A phenylalanine near the C-terminus is the most distinctive residue of this site, a large hydrophobic ring on a mostly helical surface rich in valine, alanine and arginine. It belongs to the target, a helix-turn-helix transcriptional regulator from Actinomycetes, and the binder is a nanobody. All structures and outcomes here are computed predictions, untested by experiment.

Target sequence: MDRLAGTLLTSASTLFTRFKQTTGMSPAQYLKRARLGEARRRMVVLGETAARAATAVGYRSASHFSRDYREAYGRPPAEDAAGVREAFAAVG

Starting nanobody: DVQLVESGGGLVQPGGSLRLSCAASESISEFQPMAWYRQGPGEQRELVAVIVSPDLPKYADSVKGRFTISRDNAKNMVYLLMSNLRPEDTAVYYCNRINSSPWGQGTQVTVSS

A model of the two together, with the target as the first chain:
């Protein structure tokens, strides 16, 4: 990557900066949000536990998943999923 | 604190369409579930649609396939696109955060030939 980026007259750092300017987040942040969004869907729609959903999207540590999830969604995974499922169940 | 103003209601013929709008007085968290409710004459207010994110809406069976809920967080707006309207859809429509008060004035939808 670094050699190719240099050959193409652009650096990996420049590509990351351009991505952030376009999307409002780094590629790593974007991937993290995608993983957390899929975990949320698994818990809400498929009824998976937080631990199973975390593993399914690539987290090795339940506590790391919980921290990232809370940062993104403002609530712990199980609590958030339960609240959303309760709202969905109210829809008749 | 947050005030919600519904609009876009009116009189339409069966089979017609309307788009309801819900304007919030201030920013609402993009993670806060937002909902449309309706209340027909002599009925209790019922939940019609909920949206958490663009890929996580849920609809009451009576409106599934005909109504679409959406939100525009940059504009503090929630929408309900209603298609193929039936007389049974006649009601005052309200938006709100799930299980929250107070309620706005709502917007009247009347479906009649």
């Amino acid at each position: 990557m670094d050699r190719l980026a240099g050959t193409l007259l652009t650096s990996a750092s420049t590509l990351f900066t351009r991505f952030k300017q376009t999307t409002g987040m780094s590629p790593a942040q974007y991937l993290k949000r995608a993983r957390l969004g899929e975990a949320r869907r698994r818990m809400v729609v498929l009824g998976e536990t937080a631990a199973r959903a975390a593993t399914a999207v690539g987290y090795r540590s339940a506590s790391h998943f919980s921290r990232d999830y809370r940062e993104a969604y403002g609530r712990p995974p199980a609590e958030d999923a339960a609240g959303v499922r309760e709202a969905f169940a109210a829809v008749g | 604190d947050v005030q919600l103003v519904e609009s876009g209601g009116g009189l339409v013929q069966p089979g017609g369409s309307l788009r309801l709008s819900c304007a919030a007085s201030e920013s609402i968290s993009e993670f806060q579930p937002m909902a449309w409710y309706r209340q027909g004459p002599g009925e209790q207010r019922e939940l019609v649609a909920v949206i958490v994110s663009p890929d996580l809406p849920k609809y009451a069976d009576s409106v599934k396939g005909r109504f679409t809920i959406s939100r525009d967080n940059a504009k503090n707006m929630v929408y309900l696109l209603m298609s193929n309207l039936r007389p049974e859809d006649t009601a005052v429509y309200y938006c709100n955060r799930i299980n929250s008060s107070p309620w706005g004035q709502g917007t009247q939808v009347t479906v009649s030939s």

Residues are numbered sequentially along each chain, without an antibody numbering scheme. In the starting complex, the binder's CDR2 lays V50 and K58 against target F88 and V91, and V52 against target R40, V84 and F88. In CDR1, E30 forms a salt bridge with target R33, while F31 rests on target A72 and Y73. CDR3 brings I98 to target A87. The framework also takes part: L47 meets target A90 and V91, and D61 shares a backbone hydrogen bond with target G92. Every mutation is made in the binder, and each mutant is built on and compared with the current lead, initially this starting design.

The first mutant, Y59P, replaces a CDR2 tyrosine that only grazes target V91. According to the prediction, it makes the binder no better or worse at holding the target. Proline grazes V91 too, so the aromatic ring appears to contribute little. The mutation is not kept.

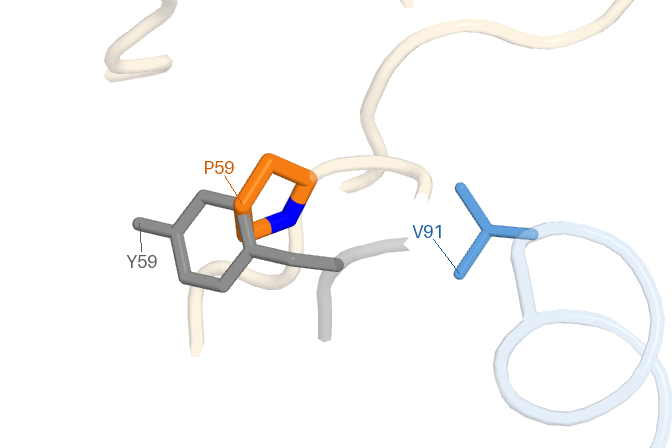
Y59P beside target V91, with the old side chain in gray, the new one in orange and the target in blue. Only one of the repeated predictions is pictured each time, with dashes for its possible hydrogen bonds; the text follows the consensus of the predictions, so the two can differ.

V50W puts the largest side chain in place of a valine lying against target F88 and V91. It pushes predicted binding downward, and V50 stays. The mutant cannot be placed on the target with confidence, so its contacts are unknown, but an indole ring plausibly needs more room than this position offers.

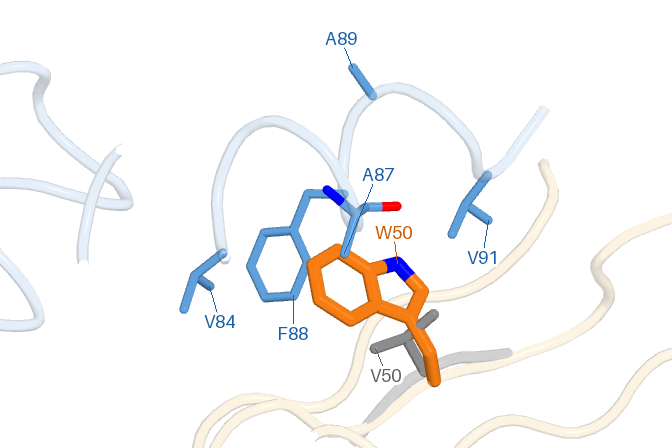
V50W laid onto the earlier design's pose, with target V84, A87, F88 and V91.

K58Y and I98L come together, changing the lysine on target F88 and V91 and the isoleucine on target A87. In this mutant, predicted recognition of the target is poorer, and the current lead stands. No reliable binding arrangement emerges, and the loss cannot be assigned to either mutation alone.

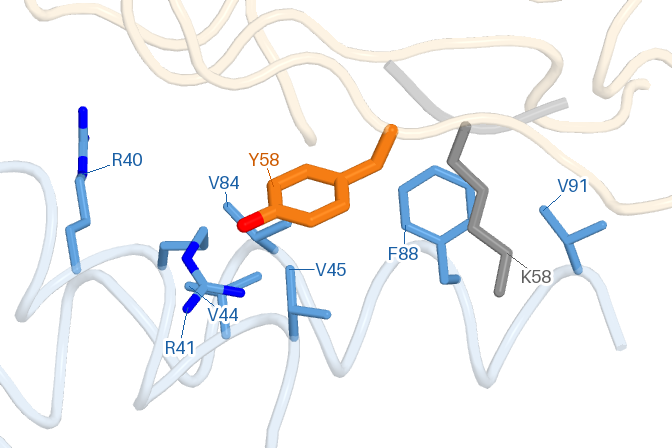
K58Y with target residues including R40, V84, F88 and V91.

L56V and Y59R alter two marginal CDR2 contacts: the leucine brushes target V45 and F88, and the tyrosine brushes V91. After these mutations, the binder is expected to hold the target more loosely than the current lead does, and both are dropped. The modelled complex is too uncertain to show whether the shorter side chain or the added charge is responsible.

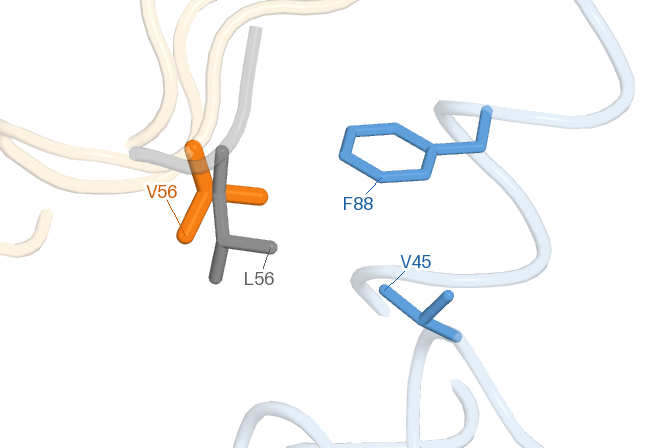
L56V superimposed on the earlier design's pose, near target V45 and F88.

L56N makes the same lightly engaged leucine polar, while I98Y replaces the isoleucine on target A87 with an aromatic residue. According to the prediction, the pair makes the binder worse at holding the target, so the starting design remains the current lead. With no dependable placement of the mutant, contacts cannot separate the two effects.

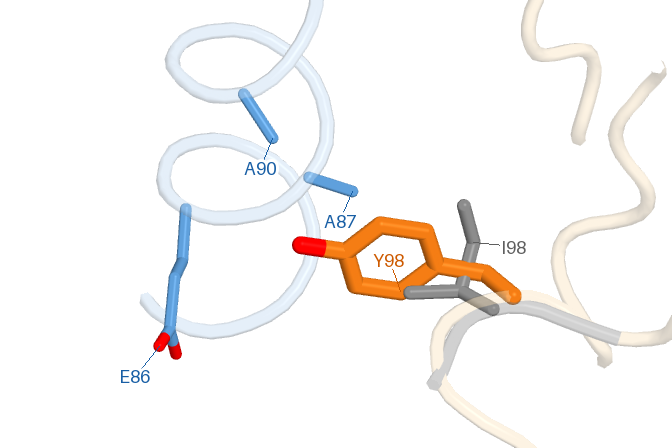
I98Y laid onto the earlier design's pose, with target E86, A87 and A90.

F31G removes the ring resting on target A72 and Y73, and Y59M changes the tyrosine at the edge of target V91. Together they push predicted binding upward, and this mutant becomes the current lead. The G31 backbone now hydrogen-bonds to target R40, whereas M59 still only skims V91. Glycine may let the loop's main chain approach the arginine, although the pair does not isolate that effect.

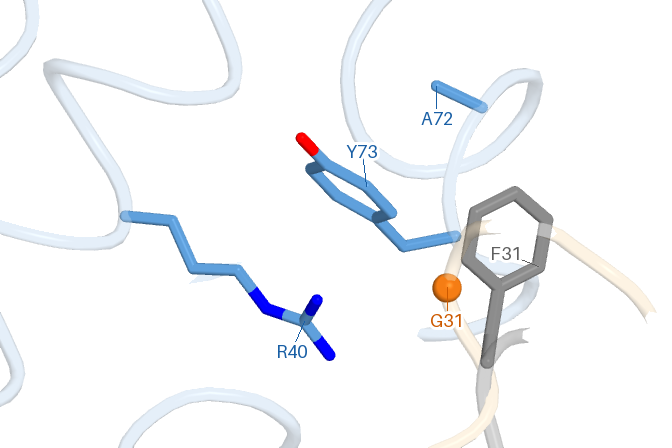
F31G with target R40, A72 and Y73.

S29G changes a CDR1 serine with no lasting target contact, and M59Y restores the tyrosine beside target V91. In this mutant, modelled recognition is intact, and the current lead is unchanged. Neither position gains a contact, and binder A60 loses its packing against V91. Since methionine seems dispensable, the preceding gain probably owes more to G31.

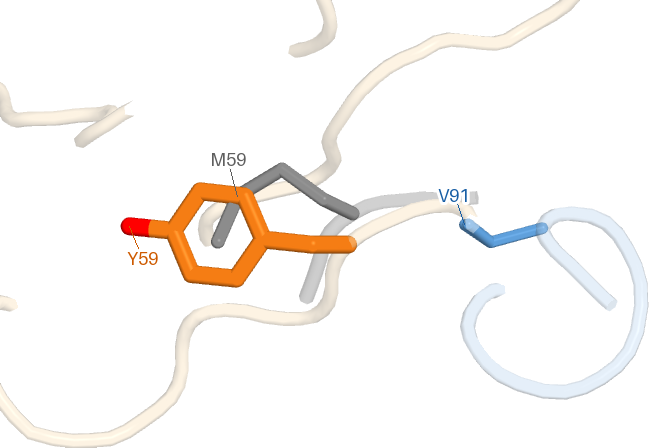
M59Y beside target V91.

I98Y now comes alone, replacing the isoleucine that lies on target A87. After this mutation, the binder is predicted to hold on far more tightly than the current lead does, and Y98 is carried forward. The tyrosine covers target A87 and A90 and hydrogen-bonds to E86. Elsewhere, binder E30 gains a backbone hydrogen bond to target R40 and packing against Y73, while binder V52 leaves F88.

Small alanines leave a helix face open to a broad ring, and a hydroxyl suits a neighboring glutamate, which may explain the gain. The earlier loss with I98Y therefore probably reflects L56N or the different background.

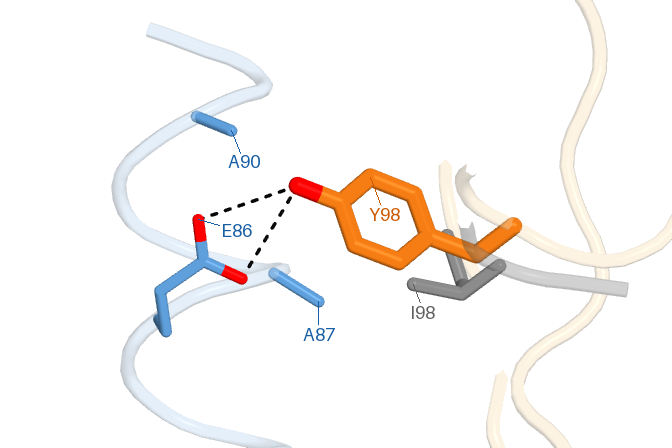
I98Y with target E86, A87 and A90.

V50P and K58S change the two CDR2 residues that each lie against both target F88 and V91. They push computed binding sharply downward and are discarded. No trustworthy complex is obtained. Proline could disturb the strand, and serine lacks lysine's long hydrocarbon stem, so either could undermine this patch.

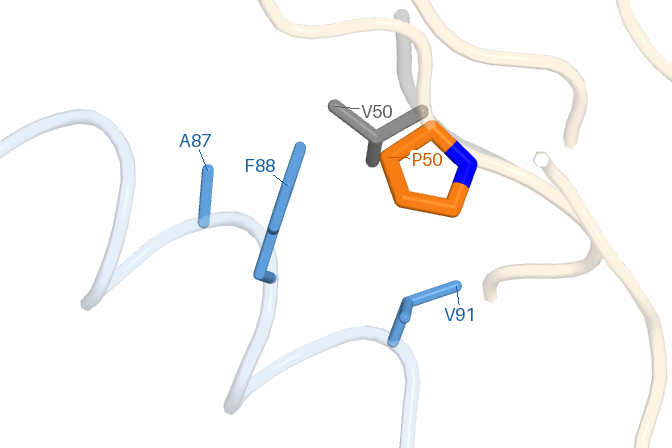
V50P overlaid on the earlier design's pose, with target A87, F88 and V91.

G31I places a branched side chain on the glycine, whose backbone hydrogen-bonds to target R75 in the current lead. In this mutant, predicted recognition is much poorer, so G31 stays. Isoleucine packs against target R40 and Y73 and makes a backbone hydrogen bond to R40, and binder V52 regains F88. However, binder E30 loses its own contacts with R40 and Y73. Bulk at position 31 seems to impose a less favorable loop arrangement, for which new contacts do not compensate.

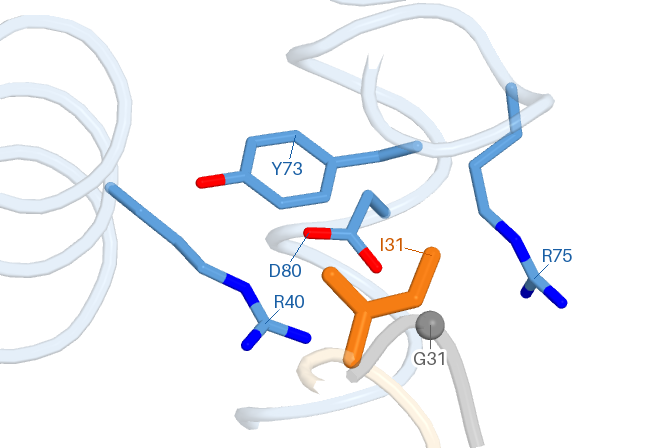
G31I among target R40, Y73, R75 and D80.

P33I replaces a CDR1 proline that has no consistent contact with the target. According to the prediction, the binder holds the target neither better nor worse, and the mutation is not adopted. Isoleucine does reach target V84 and A87, and the contacts do not explain why this brings no benefit.

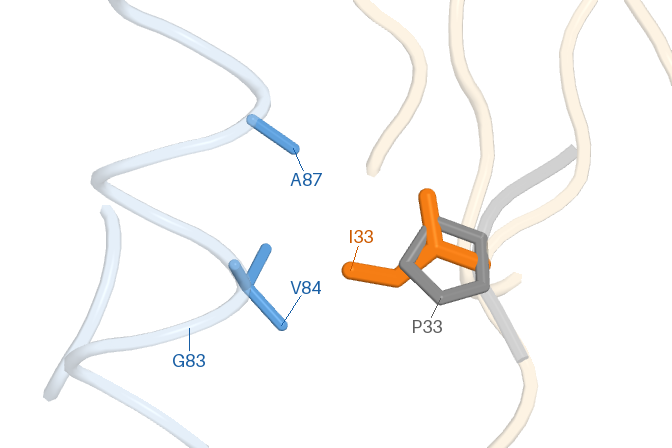
P33I with target G83, V84 and A87.

V52A trims the valine lying on target R40 and V84, while P57I replaces a proline that grazes target F88. After these mutations, the binder is expected to hold on more tightly than the current lead does, and both are carried forward. A52 keeps the V84 contact and makes a backbone hydrogen bond to R40, while I57 remains peripheral. Binder G31 takes over from E30 in bonding to R40, and binder L56 settles on target V44. Packing is lost between binder E30 and target Y73, and between binder A60 and target V91. A smaller residue at 52 may let CDR2 seat more closely, but removing the proline could also help.

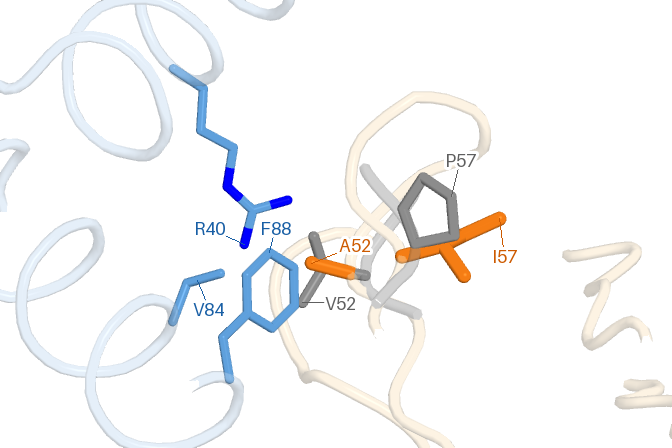
V52A and P57I with target R40, V84 and F88.

G31K alters the glycine bonded to target R40, and L56Y enlarges a leucine that now nestles against target R40, R41, V44 and F88. The pair drives predicted binding steeply downward and is set aside. The K31 backbone bonds to target R75 instead, and Y56 lies on V44, V45, V84 and F88, away from R40 and R41. Other binder residues gain contacts with target Y73 and F88. Both mutated positions lose R40, a plausible cost that cannot be divided between them.

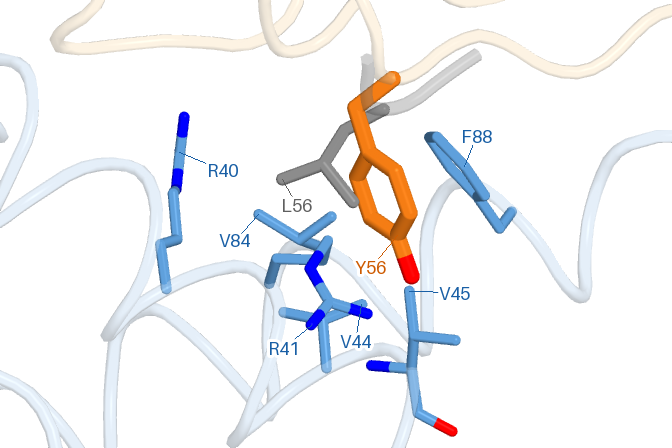
L56Y with target R40, R41, V44, V45, V84 and F88.

D55Y and M59W introduce aromatics where the aspartate just reaches target R41 and the methionine skims target V91 and G92. In this mutant, predicted recognition is essentially unchanged, and the current lead stands. The rings make the same glancing contacts, suggesting that these positions lie too far out for extra surface to count.

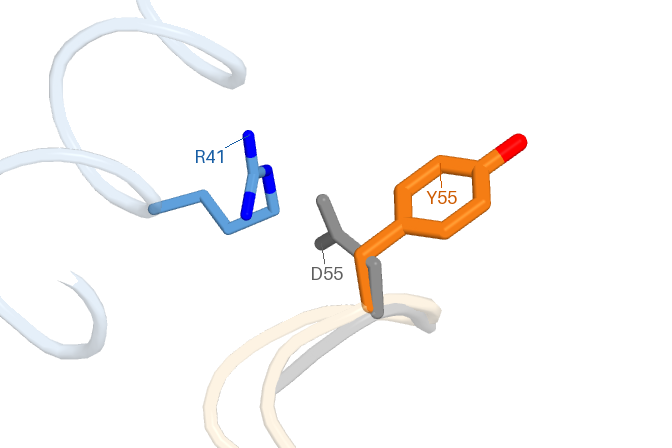
D55Y beside target R41.

K58Y, this time by itself, replaces the lysine lying across target F88 and V91. After the mutation, the modelled hold on the target is far looser than that of the current lead, so K58 is retained. The binder's position becomes uncertain. A rigid ring may be unable to follow the surface as a slender, flexible lysine does, and the lost charge may matter too.

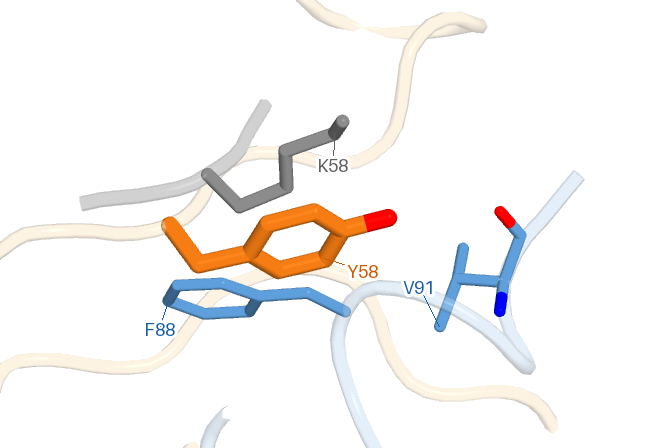
K58Y with target F88 and V91.

S29F changes a serine that now brushes target Y73, and L56Y again replaces the leucine on target R40, R41, V44 and F88. According to the prediction, they make the binder much worse at holding the target, and neither is kept. F29 finds no stable partner. Y56 covers V44, V45 and F88 but again leaves both arginines, while other binder residues add contacts to V84 and F88. Two large losses with a similar rearrangement cast suspicion on L56Y, though neither mutant isolates it.

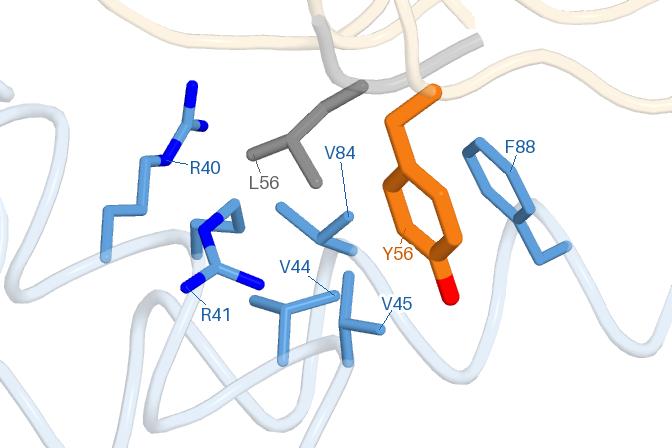
L56Y among target R40, R41, V44, V45, V84 and F88.

A52D gives a negative charge to the residue that touches target V84 and bonds through its backbone to R40. It pushes computed binding far downward, and A52 stays. Aspartate forms a salt bridge with R40 and packs against V84 and F88, and binder K58 gains a hydrogen bond to the F88 backbone. Yet the backbone bond from position 52 is gone, and binder L56 loses R40. The ion pair probably fails to repay these losses and the cost of stripping water from a carboxylate.

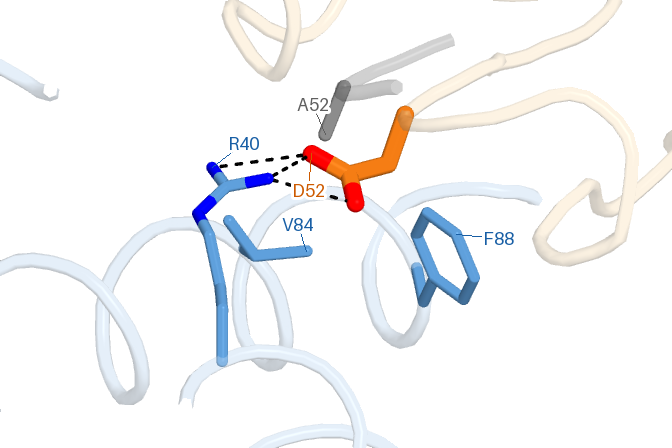
A52D with target R40, V84 and F88.

K58L substitutes a purely hydrophobic side chain for the lysine on target F88 and V91. In this mutant, predicted recognition is poorer, and the current lead is kept. Leucine touches the same residues, so the contacts do not explain the loss. Lysine's length, flexibility or charge may supply something that both leucine and tyrosine lack.

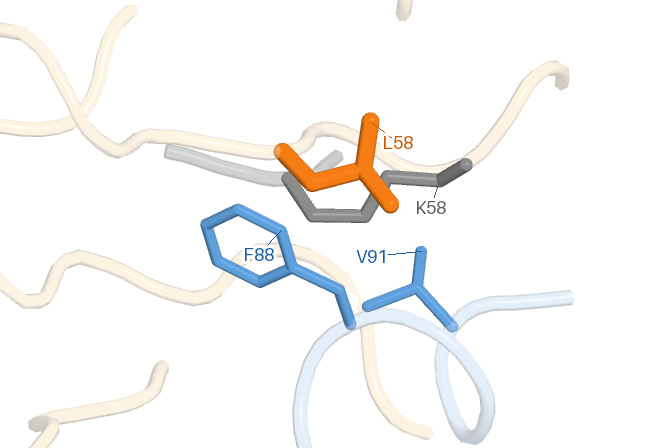
K58L against target F88 and V91.

P33S replaces the proline, which now lightly touches target R75 and V84. After this mutation, the binder is expected to hold on about as tightly as the current lead does, and P33 remains. Serine grazes only V84, and binder G31 loses its hydrogen bond to target R40, suggesting that this particular bond is not essential.

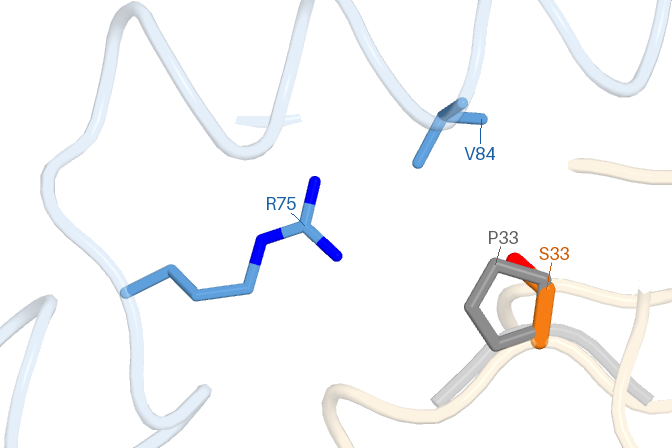
P33S near target R75 and V84.

The best design overall carries F31G, V52A, P57I, Y59M and I98Y. It has a confidently modelled interface and is predicted to bind far better than the starting nanobody.

Final sequence: DVQLVESGGGLVQPGGSLRLSCAASESISEGQPMAWYRQGPGEQRELVAVIASPDLIKMADSVKGRFTISRDNAKNMVYLLMSNLRPEDTAVYYCNRYNSSPWGQGTQVTVSS

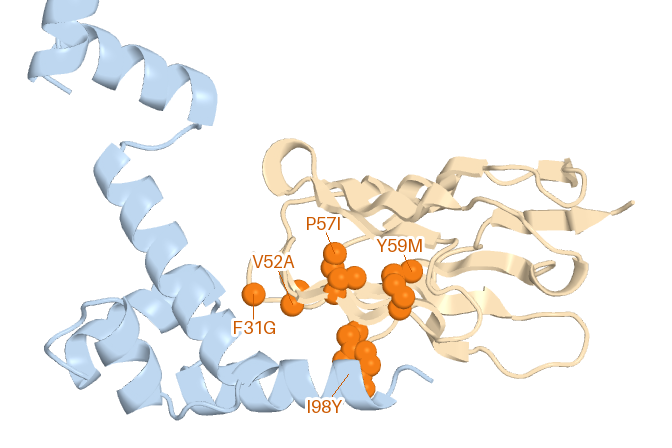
The whole final complex, with the target in pale blue, the binder in pale orange and the side chains that differ from the start as orange spheres.

The predictions favor a binder that covers the target's hydrophobic C-terminal stretch while fitting closely around R40. Binder L47, V50 and K58 carry the packing around target F88, A90 and V91, with a compact valine preferred at 50 and lysine at 58. Tyrosine at 98, spread over target A87 and A90, gives the clearest single gain, although its hydrogen bond to E86 is not seen in the final complex. Near target R40, the favored combination is glycine at 31 and alanine at 52, both offering their backbones, with leucine at 56 spanning target R40, R41, V44 and F88. The salt bridge from binder E30 to target R33 and the backbone bond from binder D61 to target G92 are present in both the starting and final designs, but like L47 they are never tested by mutation.

The same predictions argue against bulk at 31 or 50, aspartate at 52, replacement of K58 and, less certainly, tyrosine at 56. Positions 33, 55 and 59 tolerate the changes made in the neutral mutants but show little to gain. On this surface, an added contact or a complementary charge is best judged by what it displaces around F88 and R40.